Mutating a minibinder against a Pseudomonas gp53-like tail fiber domain

The surface this binder covers is a largely hydrophobic patch of beta strands and neighboring loops, with a few polar and charged side chains. It belongs to the putative tail fiber protein gp53-like C-terminal domain-containing protein from Pseudomonas. Every structure and binding effect here is computed, not measured.

Target sequence: MSRADTLAANDKAVQDFVLNGEISAAEMVAGEAQGSKWLSLRRLRLGFSVSMARNGYLIFPSWLGSLILQWGRVATPTGDIEYSVSFPIAFKAELFNLQVAYGYDQARPNDGIVAQIAATTLQGFMANRNDIGSIVSVPTAYINYFAIGR

Starting binder, 66 residues: REMTPEERRAILARYPDATPEQRVILEMALDALERLARNGEITVEQAELAVEILAEFLREYARRGQ

Structure prediction before any mutation:
Amino acid sequence: MSRADTLAANDKAVQDFVLNGEISAAEMVAGEAQGSKWLSLRRLRLGFSVSMARNGYLIFPSWLGSLILQWGRVATPTGDIEYSVSFPIAFKAELFNLQVAYGYDQARPNDGIVAQIAATTLQGFMANRNDIGSIVSVPTAYINYFAIGR
Amino acid sequence: REMTPEERRAILARYPDATPEQRVILEMALDALERLARNGEITVEQAELAVEILAEFLREYARRGQ
């Protein structure tokens, strides 16, 4: 084989890899490729789903465990009552952990809210609002949450 | 497979600039990923990658909130 033939074969191999060596959409979603493949940003984002919002979520592809993260901030009812909070989407299999924190609409240095979770489901949770330090019938408050599951 | 306490500490140490709130989220996510790795559903390397992706997401989310 001449040196010119070797250079032409190398050019073709490089061109073929660049043009045809990208991981396919199906391979990326599965997290597996047949042979050596390069990965573009457009392919990397396949299998992830995100809602970048105040009440939003991030879903990982199946090859990262189908992990789902969800967060939100929801106004509470007034008074000491149970109420429900719905996740932006339902978890499909299991809720691994749920963290909540209450906050008032402004600083209230002599008051607080105790976070109480009465029940959890794949679709959301039941919460209770218990104000501490003063008898307050009306202050605007929010429950913030972060949930992890799949 | 079981992730060792040393592996867990090493993974979390990669994110020294995480805020306390972000660190809680990373730790919650790592707890979930450790369970999946223990059950054989992902590898420890996949758990590490998922934490890295989450850390990048949290940094981007914080920038957008400013």

The binder uses its second and third helices and the loop between them. Helix 2 lies across target strand residues such as Phe96 and Phe146, while helix 3 runs from the target's Trp63 to its Met52 and Trp71. Each design is made from the best design so far, initially the starting binder. Mutated residues always belong to the binder.

With Ile42 to Trp and Ala50 to Phe, the binder likely ranks far below the starting design. Ile42, in the loop, touches target Leu64, and Ala50, on helix 3, sits against target Phe60 and Leu64. The variant has no reliable modelled placement. Both replacements are hydrophobic but much larger, so crowding is a plausible cause.

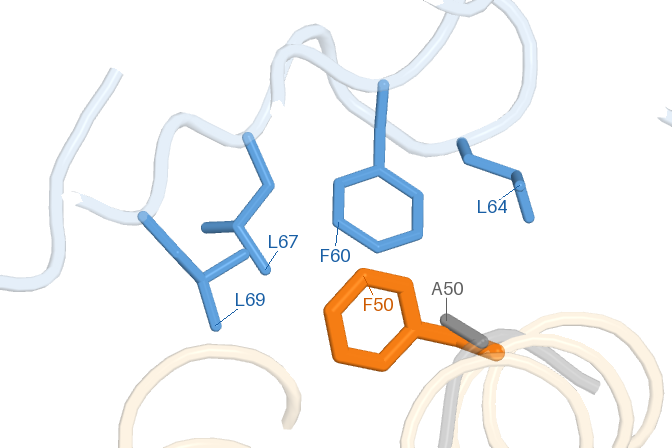
Ala50 to Phe beside target Phe60, Leu64, Leu67 and Leu69, with the old side chain gray, the new one orange and target residues blue. Dashes in these pictures mark polar contacts in a single prediction; only those that persist from model to model count as bonds in the text.

Phe57 to Lys with Arg64 to Tyr is predicted to be a strongly affinity-reducing change. On helix 3, Phe57 nestles among target Val50, Met52, Leu58 and Trp71, and Arg64 rests on Met52. No convincing complex emerges afterward. Putting a charge into that greasy cluster looks costly, though the tyrosine may contribute.

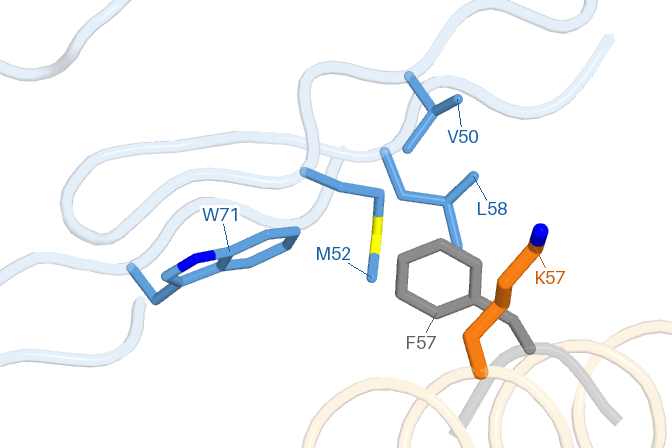
Phe57 to Lys among target Val50, Met52, Leu58 and Trp71.

For Leu36 to Ala with Ile53 to Lys, predicted affinity falls sharply. Leu36, on helix 2, contacts target Phe96 and Arg150, while Ile53, on helix 3, lies against target Phe48 and Phe60. The new arrangement is uncertain, but alanine probably leaves a gap, and lysine is expensive to pull out of water.

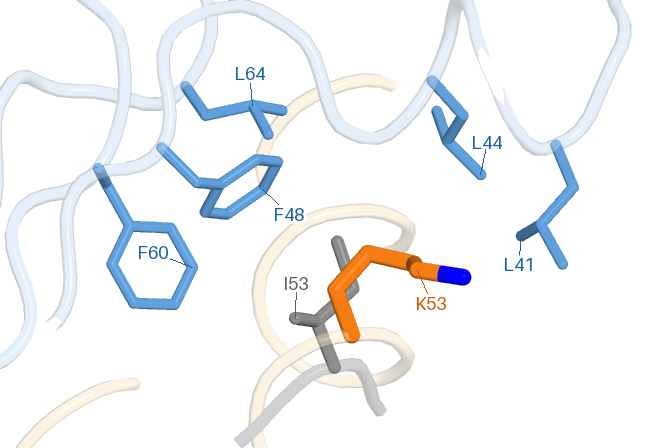
Ile53 to Lys near target Phe48, Phe60 and Leu64.

With Gln46 to Glu and Tyr61 to Trp, both on helix 3, the binder likely ranks below the starting design. Gln46 hydrogen bonds to the backbone of target Trp63, whereas glutamate only grazes Trp63 and Leu64. Trp61 keeps the tyrosine's contacts with target Met52 and Trp71. That points toward the lost bond, since glutamate lacks glutamine's amide donor.

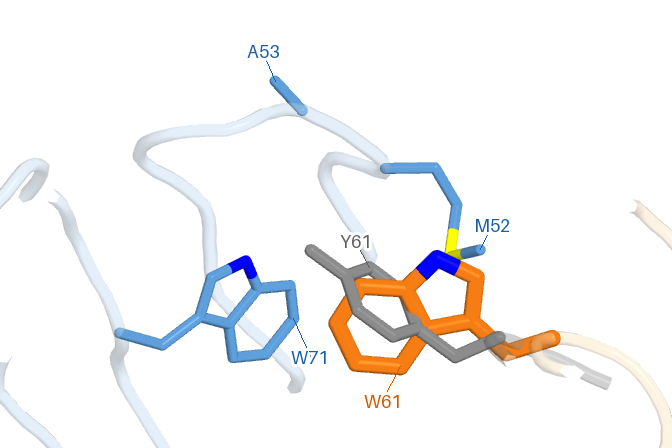
Tyr61 to Trp beside target Met52, Ala53 and Trp71.

Ile25 to Ala with Gln46 to Ala is an affinity-reducing change in the modelled complex. Ala25, on helix 2, still reaches target Phe146, but Ala46 loses the hydrogen bond to target Trp63. Elsewhere, binder Ala32 picks up target Ile148, while binder Leu36 and Phe57 lose target Arg150 and Trp71 respectively, suggesting a small shift in seating.

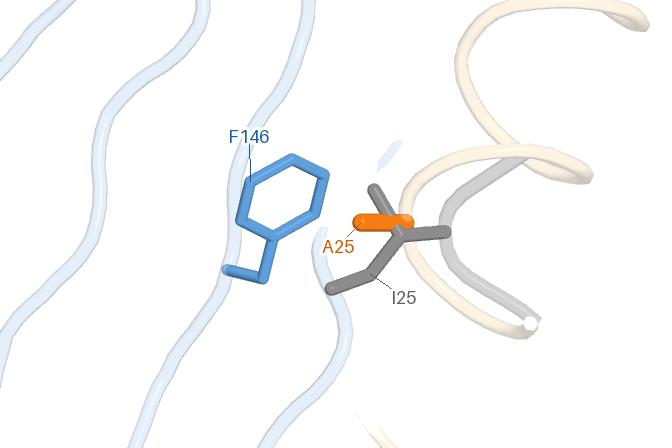
Ile25 to Ala next to target Phe146.

For Leu33 to Lys with Leu54 to Asn, computed affinity drops steeply. Leu33, on helix 2, covers target Leu67, and Leu54, on helix 3, covers target Leu69. The variant cannot be placed with confidence. Leucine pairs exclude water well, and polar replacements would probably be buried without partners.

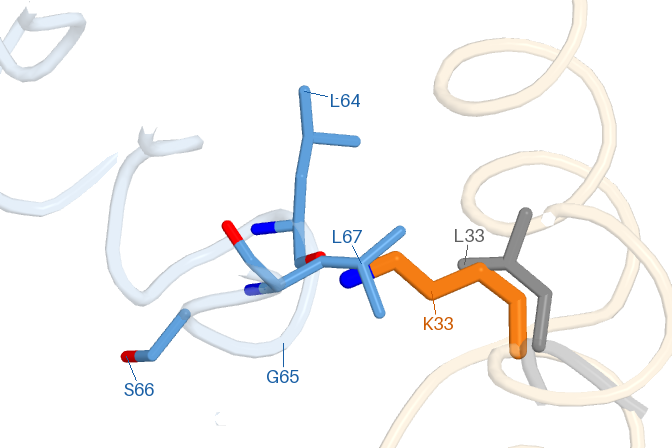
Leu33 to Lys, overlaid on the earlier design's pose, near target Leu64, Gly65, Ser66 and Leu67.

With Arg35 to Tyr and Tyr61 to Phe, the binder likely ranks alongside the starting design, which stays in place. On helix 2, Tyr35 keeps the contact with target Phe96 but gives up arginine's salt bridge to target Glu94. Phe61 still meets target Met52 and Trp71. Neither the bridge nor the hydroxyl at 61 seems essential here, unless the mutations offset each other.

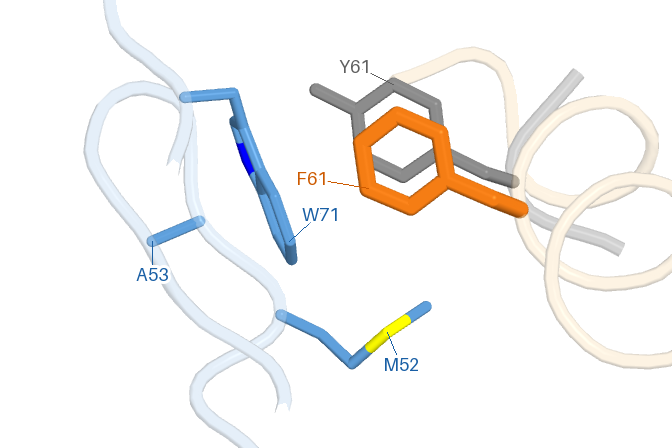
Tyr61 to Phe beside target Met52, Ala53 and Trp71.

Glu41 to Trp with Ile53 to Met is expected to reduce affinity greatly. Glu41, in the loop, forms a salt bridge with target Arg150 that tryptophan cannot make. Flexible methionine may also fit target Phe48 and Phe60 less snugly than branched isoleucine. Without a dependable structure for the variant, either explanation remains open.

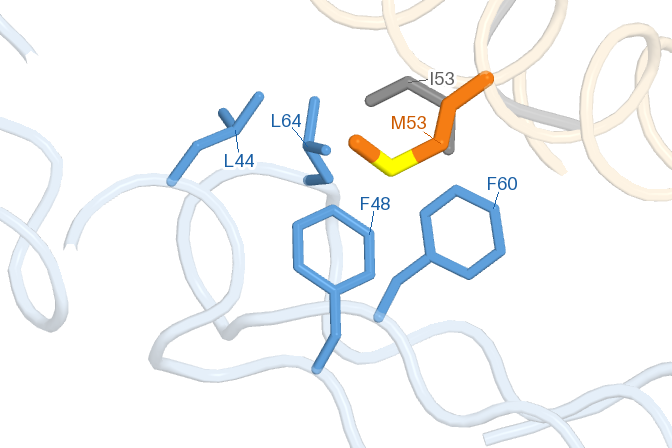
Ile53 to Met, overlaid on the earlier design's pose, near target Leu44, Phe48, Phe60 and Leu64.

For Ala32 to Leu with Gln46 to Phe, predicted affinity falls a long way. Ala32, on helix 2, sits against target Phe96, where leucine may not have room. Phenylalanine's side chain cannot replace the glutamine's hydrogen bond to target Trp63. How this variant would sit is unresolved.

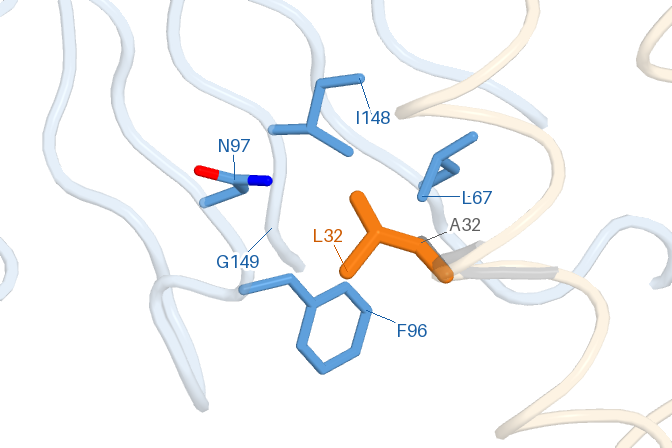
Ala32 to Leu, overlaid on the earlier design's pose, near target Leu67, Phe96, Asn97 and Ile148.

With Val24 to Ala and Thr43 to Ser, the binder likely ranks level with the starting design, and neither mutation is kept. Position 24 on helix 2 and position 43 in the loop make no lasting contact with the target before or after, which probably explains why trimming them matters little.

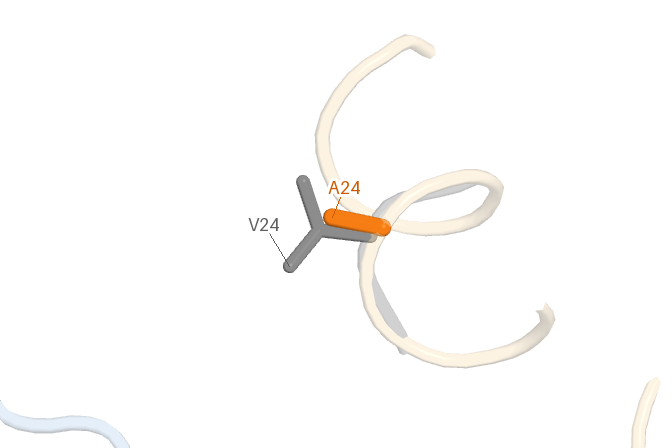
Val24 to Ala, with no target residue close enough to draw.

Gln46 to Leu with Ile53 to Tyr is computed to be a strongly affinity-reducing change. Leucine removes the side-chain hydrogen bond to target Trp63, and tyrosine brings a bulky, polar-tipped ring to where isoleucine meets target Phe48 and Phe60. Either could explain why the model finds no trustworthy fit.

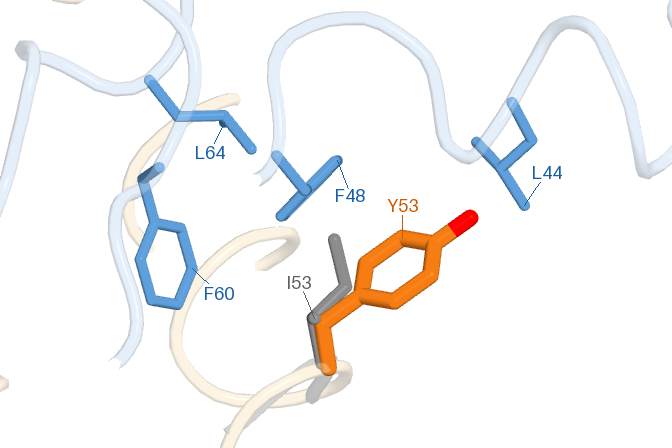
Ile53 to Tyr, overlaid on the earlier design's pose, near target Leu44, Phe48, Phe60 and Leu64.

For Met28 to Lys with Leu54 to Asp, expected affinity falls sharply. Met28, on helix 2, spans target Asn97, Gln99, Phe146 and Ile148, a partly polar site. The new contacts cannot be read reliably, but a carboxylate facing target Leu69 could be enough to explain the loss, so this says little about lysine at 28.

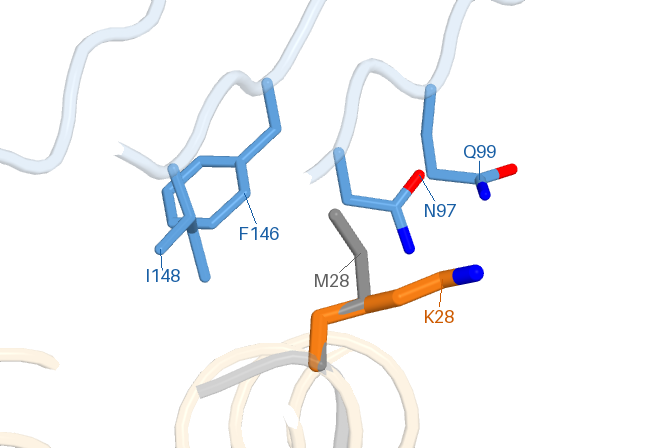
Met28 to Lys, overlaid on the earlier design's pose, near target Asn97, Gln99, Phe146 and Ile148.

With Leu36 to Phe and Phe57 to Trp, the binder likely ranks above the starting design, making this the best design so far. Phe36 keeps target Phe96 and Arg150 and also reaches Gly65 and Leu67. Trp57 holds target Val50, Met52 and Leu58 but loses Trp71. The broader coverage at 36 is the likelier benefit, though the pair doesn't isolate it. Both mutations carry forward.

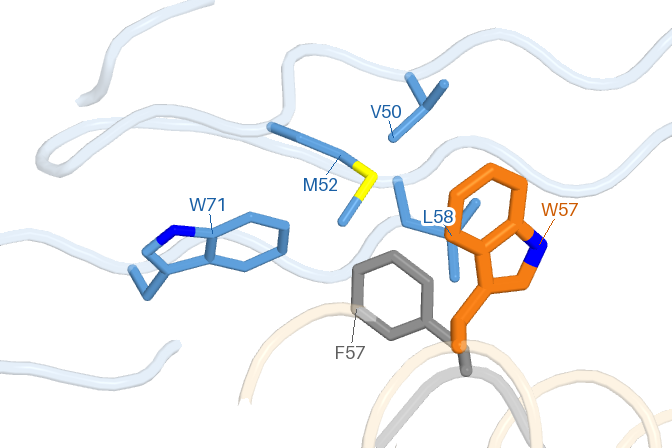
Phe57 to Trp among target Val50, Met52, Leu58 and Trp71.

Trp57 back to Phe with Glu60 to Lys is predicted to be affinity-enhancing relative to the best design so far, and both are kept. Phe57 regains target Trp71, suggesting that the smaller ring suits this cluster. Position 60, on helix 3, has no persistent target contact as either residue, so the contacts don't explain any contribution from the charge reversal.

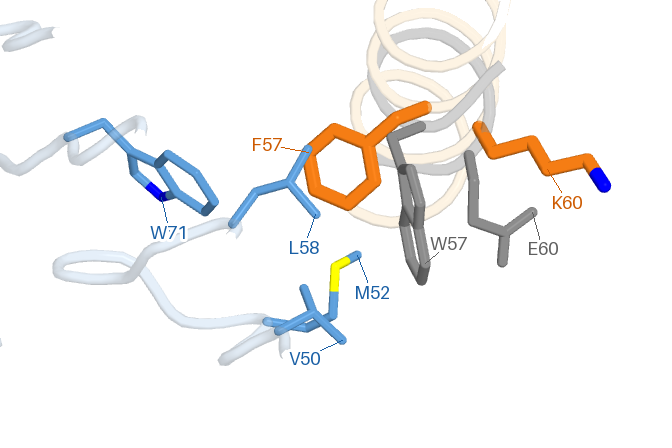
Trp57 to Phe and Glu60 to Lys, with target Val50, Met52, Leu58 and Trp71.

For Met28 to Ile with Ala50 to Met, modelled affinity falls far below that of the best design so far. No clear binding arrangement remains. Isoleucine branches near the backbone and may not match methionine's reach across the target strands. Methionine at 50 may crowd target Phe60 and Leu64, as suspected for phenylalanine earlier.

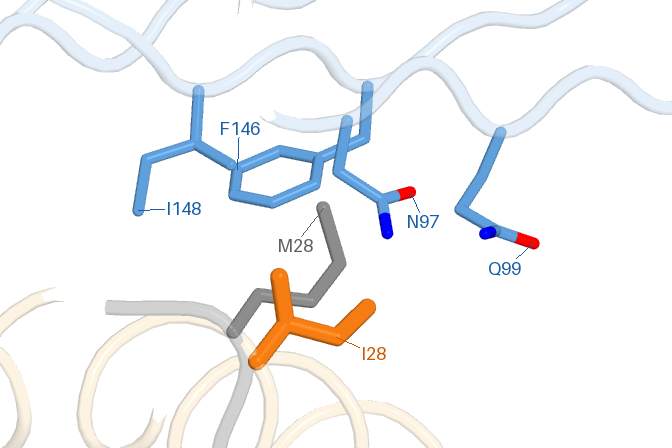
Met28 to Ile near target Asn97, Gln99, Phe146 and Ile148.

With Met28 to Val and Glu41 to Asn, the binder likely ranks far below the best design so far. Valine shortens the side chain facing target Asn97 and its neighbors, and neutral asparagine cannot form the salt bridge to target Arg150. The placement is again doubtful, and either loss could be responsible.

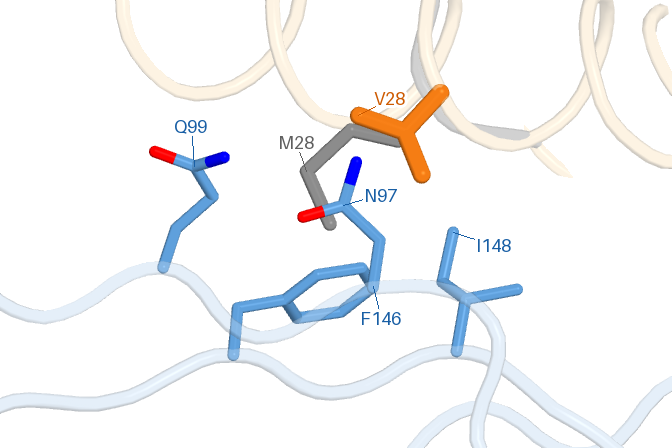
Met28 to Val, overlaid on the earlier design's pose, near target Asn97, Gln99, Phe146 and Ile148.

Met28 to Arg with Tyr61 to Arg is computed to enhance affinity, and this becomes the best design so far. Arg28 keeps only target Asn97 from methionine's contacts. Arg61 still lies on target Met52 and Trp71, without the hydrogen bond to Trp71 that Tyr61 makes in the parent design. Arginine can rest its long stem on a surface while its charge stays in water, but the contacts don't explain the gain.

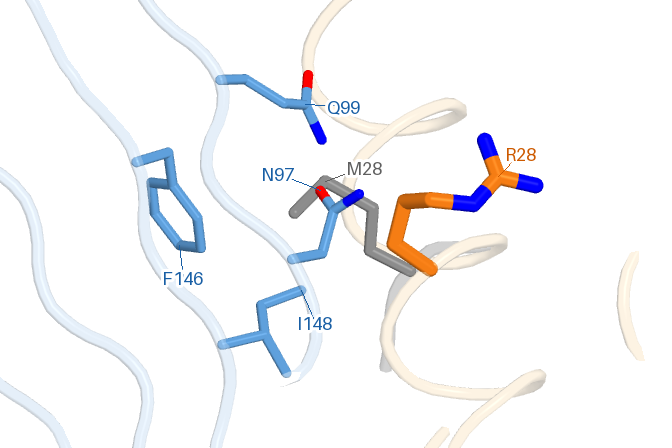
Met28 to Arg near target Asn97, Gln99, Phe146 and Ile148.

For Arg28 back to Met with Arg35 to Lys, predicted affinity drops steeply, and neither is kept. Beforehand, Arg28 touches target Asn97, and Arg35 pairs with target Glu94 while lying on Phe96. Afterward there is no credible complex. The contacts leave this unexplained, since earlier designs tolerate both Met28 and the loss of that salt bridge. The surrounding mutations may matter.

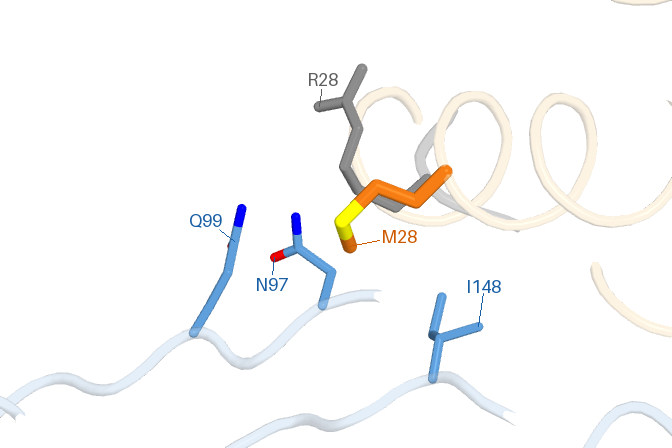
Arg28 to Met near target Asn97, Gln99 and Ile148.

The best design overall carries Met28 to Arg, Leu36 to Phe, Glu60 to Lys and Tyr61 to Arg. It is predicted to bind far better than the start, with a confidently modelled interface.

Final sequence: REMTPEERRAILARYPDATPEQRVILERALDALERFARNGEITVEQAELAVEILAEFLRKRARRGQ

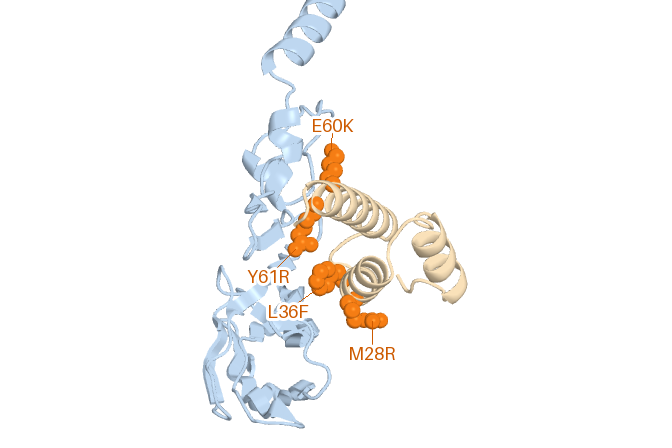
The whole final complex, with the target pale blue, the binder pale orange and side chains that differ from the start as orange spheres.

Against this target, the predictions favor a closely fitted hydrophobic center. That means Phe36 over target Gly65, Leu67, Phe96 and Arg150, Phe57 in the cluster around target Val50 and Trp71, leucines at binder positions 33 and 54, and isoleucine at 53. They also favor keeping alanine at 32 and 50. Because every mutation comes paired with another, these single-position preferences are inferences.

Around that center, the predictions favor Gln46 for its hydrogen bond to the target's Trp63 backbone and Glu41 opposite target Arg150. Arginines at binder positions 28 and 61 do well together, with Arg35 retained beside target Glu94 and lysine at 60. The changes to avoid, by the same predictions, are charged or polar side chains at 33, 53, 54 and 57, added bulk at 32, 42 and 50, short branched residues at 28, and replacements that give up the polar contacts at 41 and 46.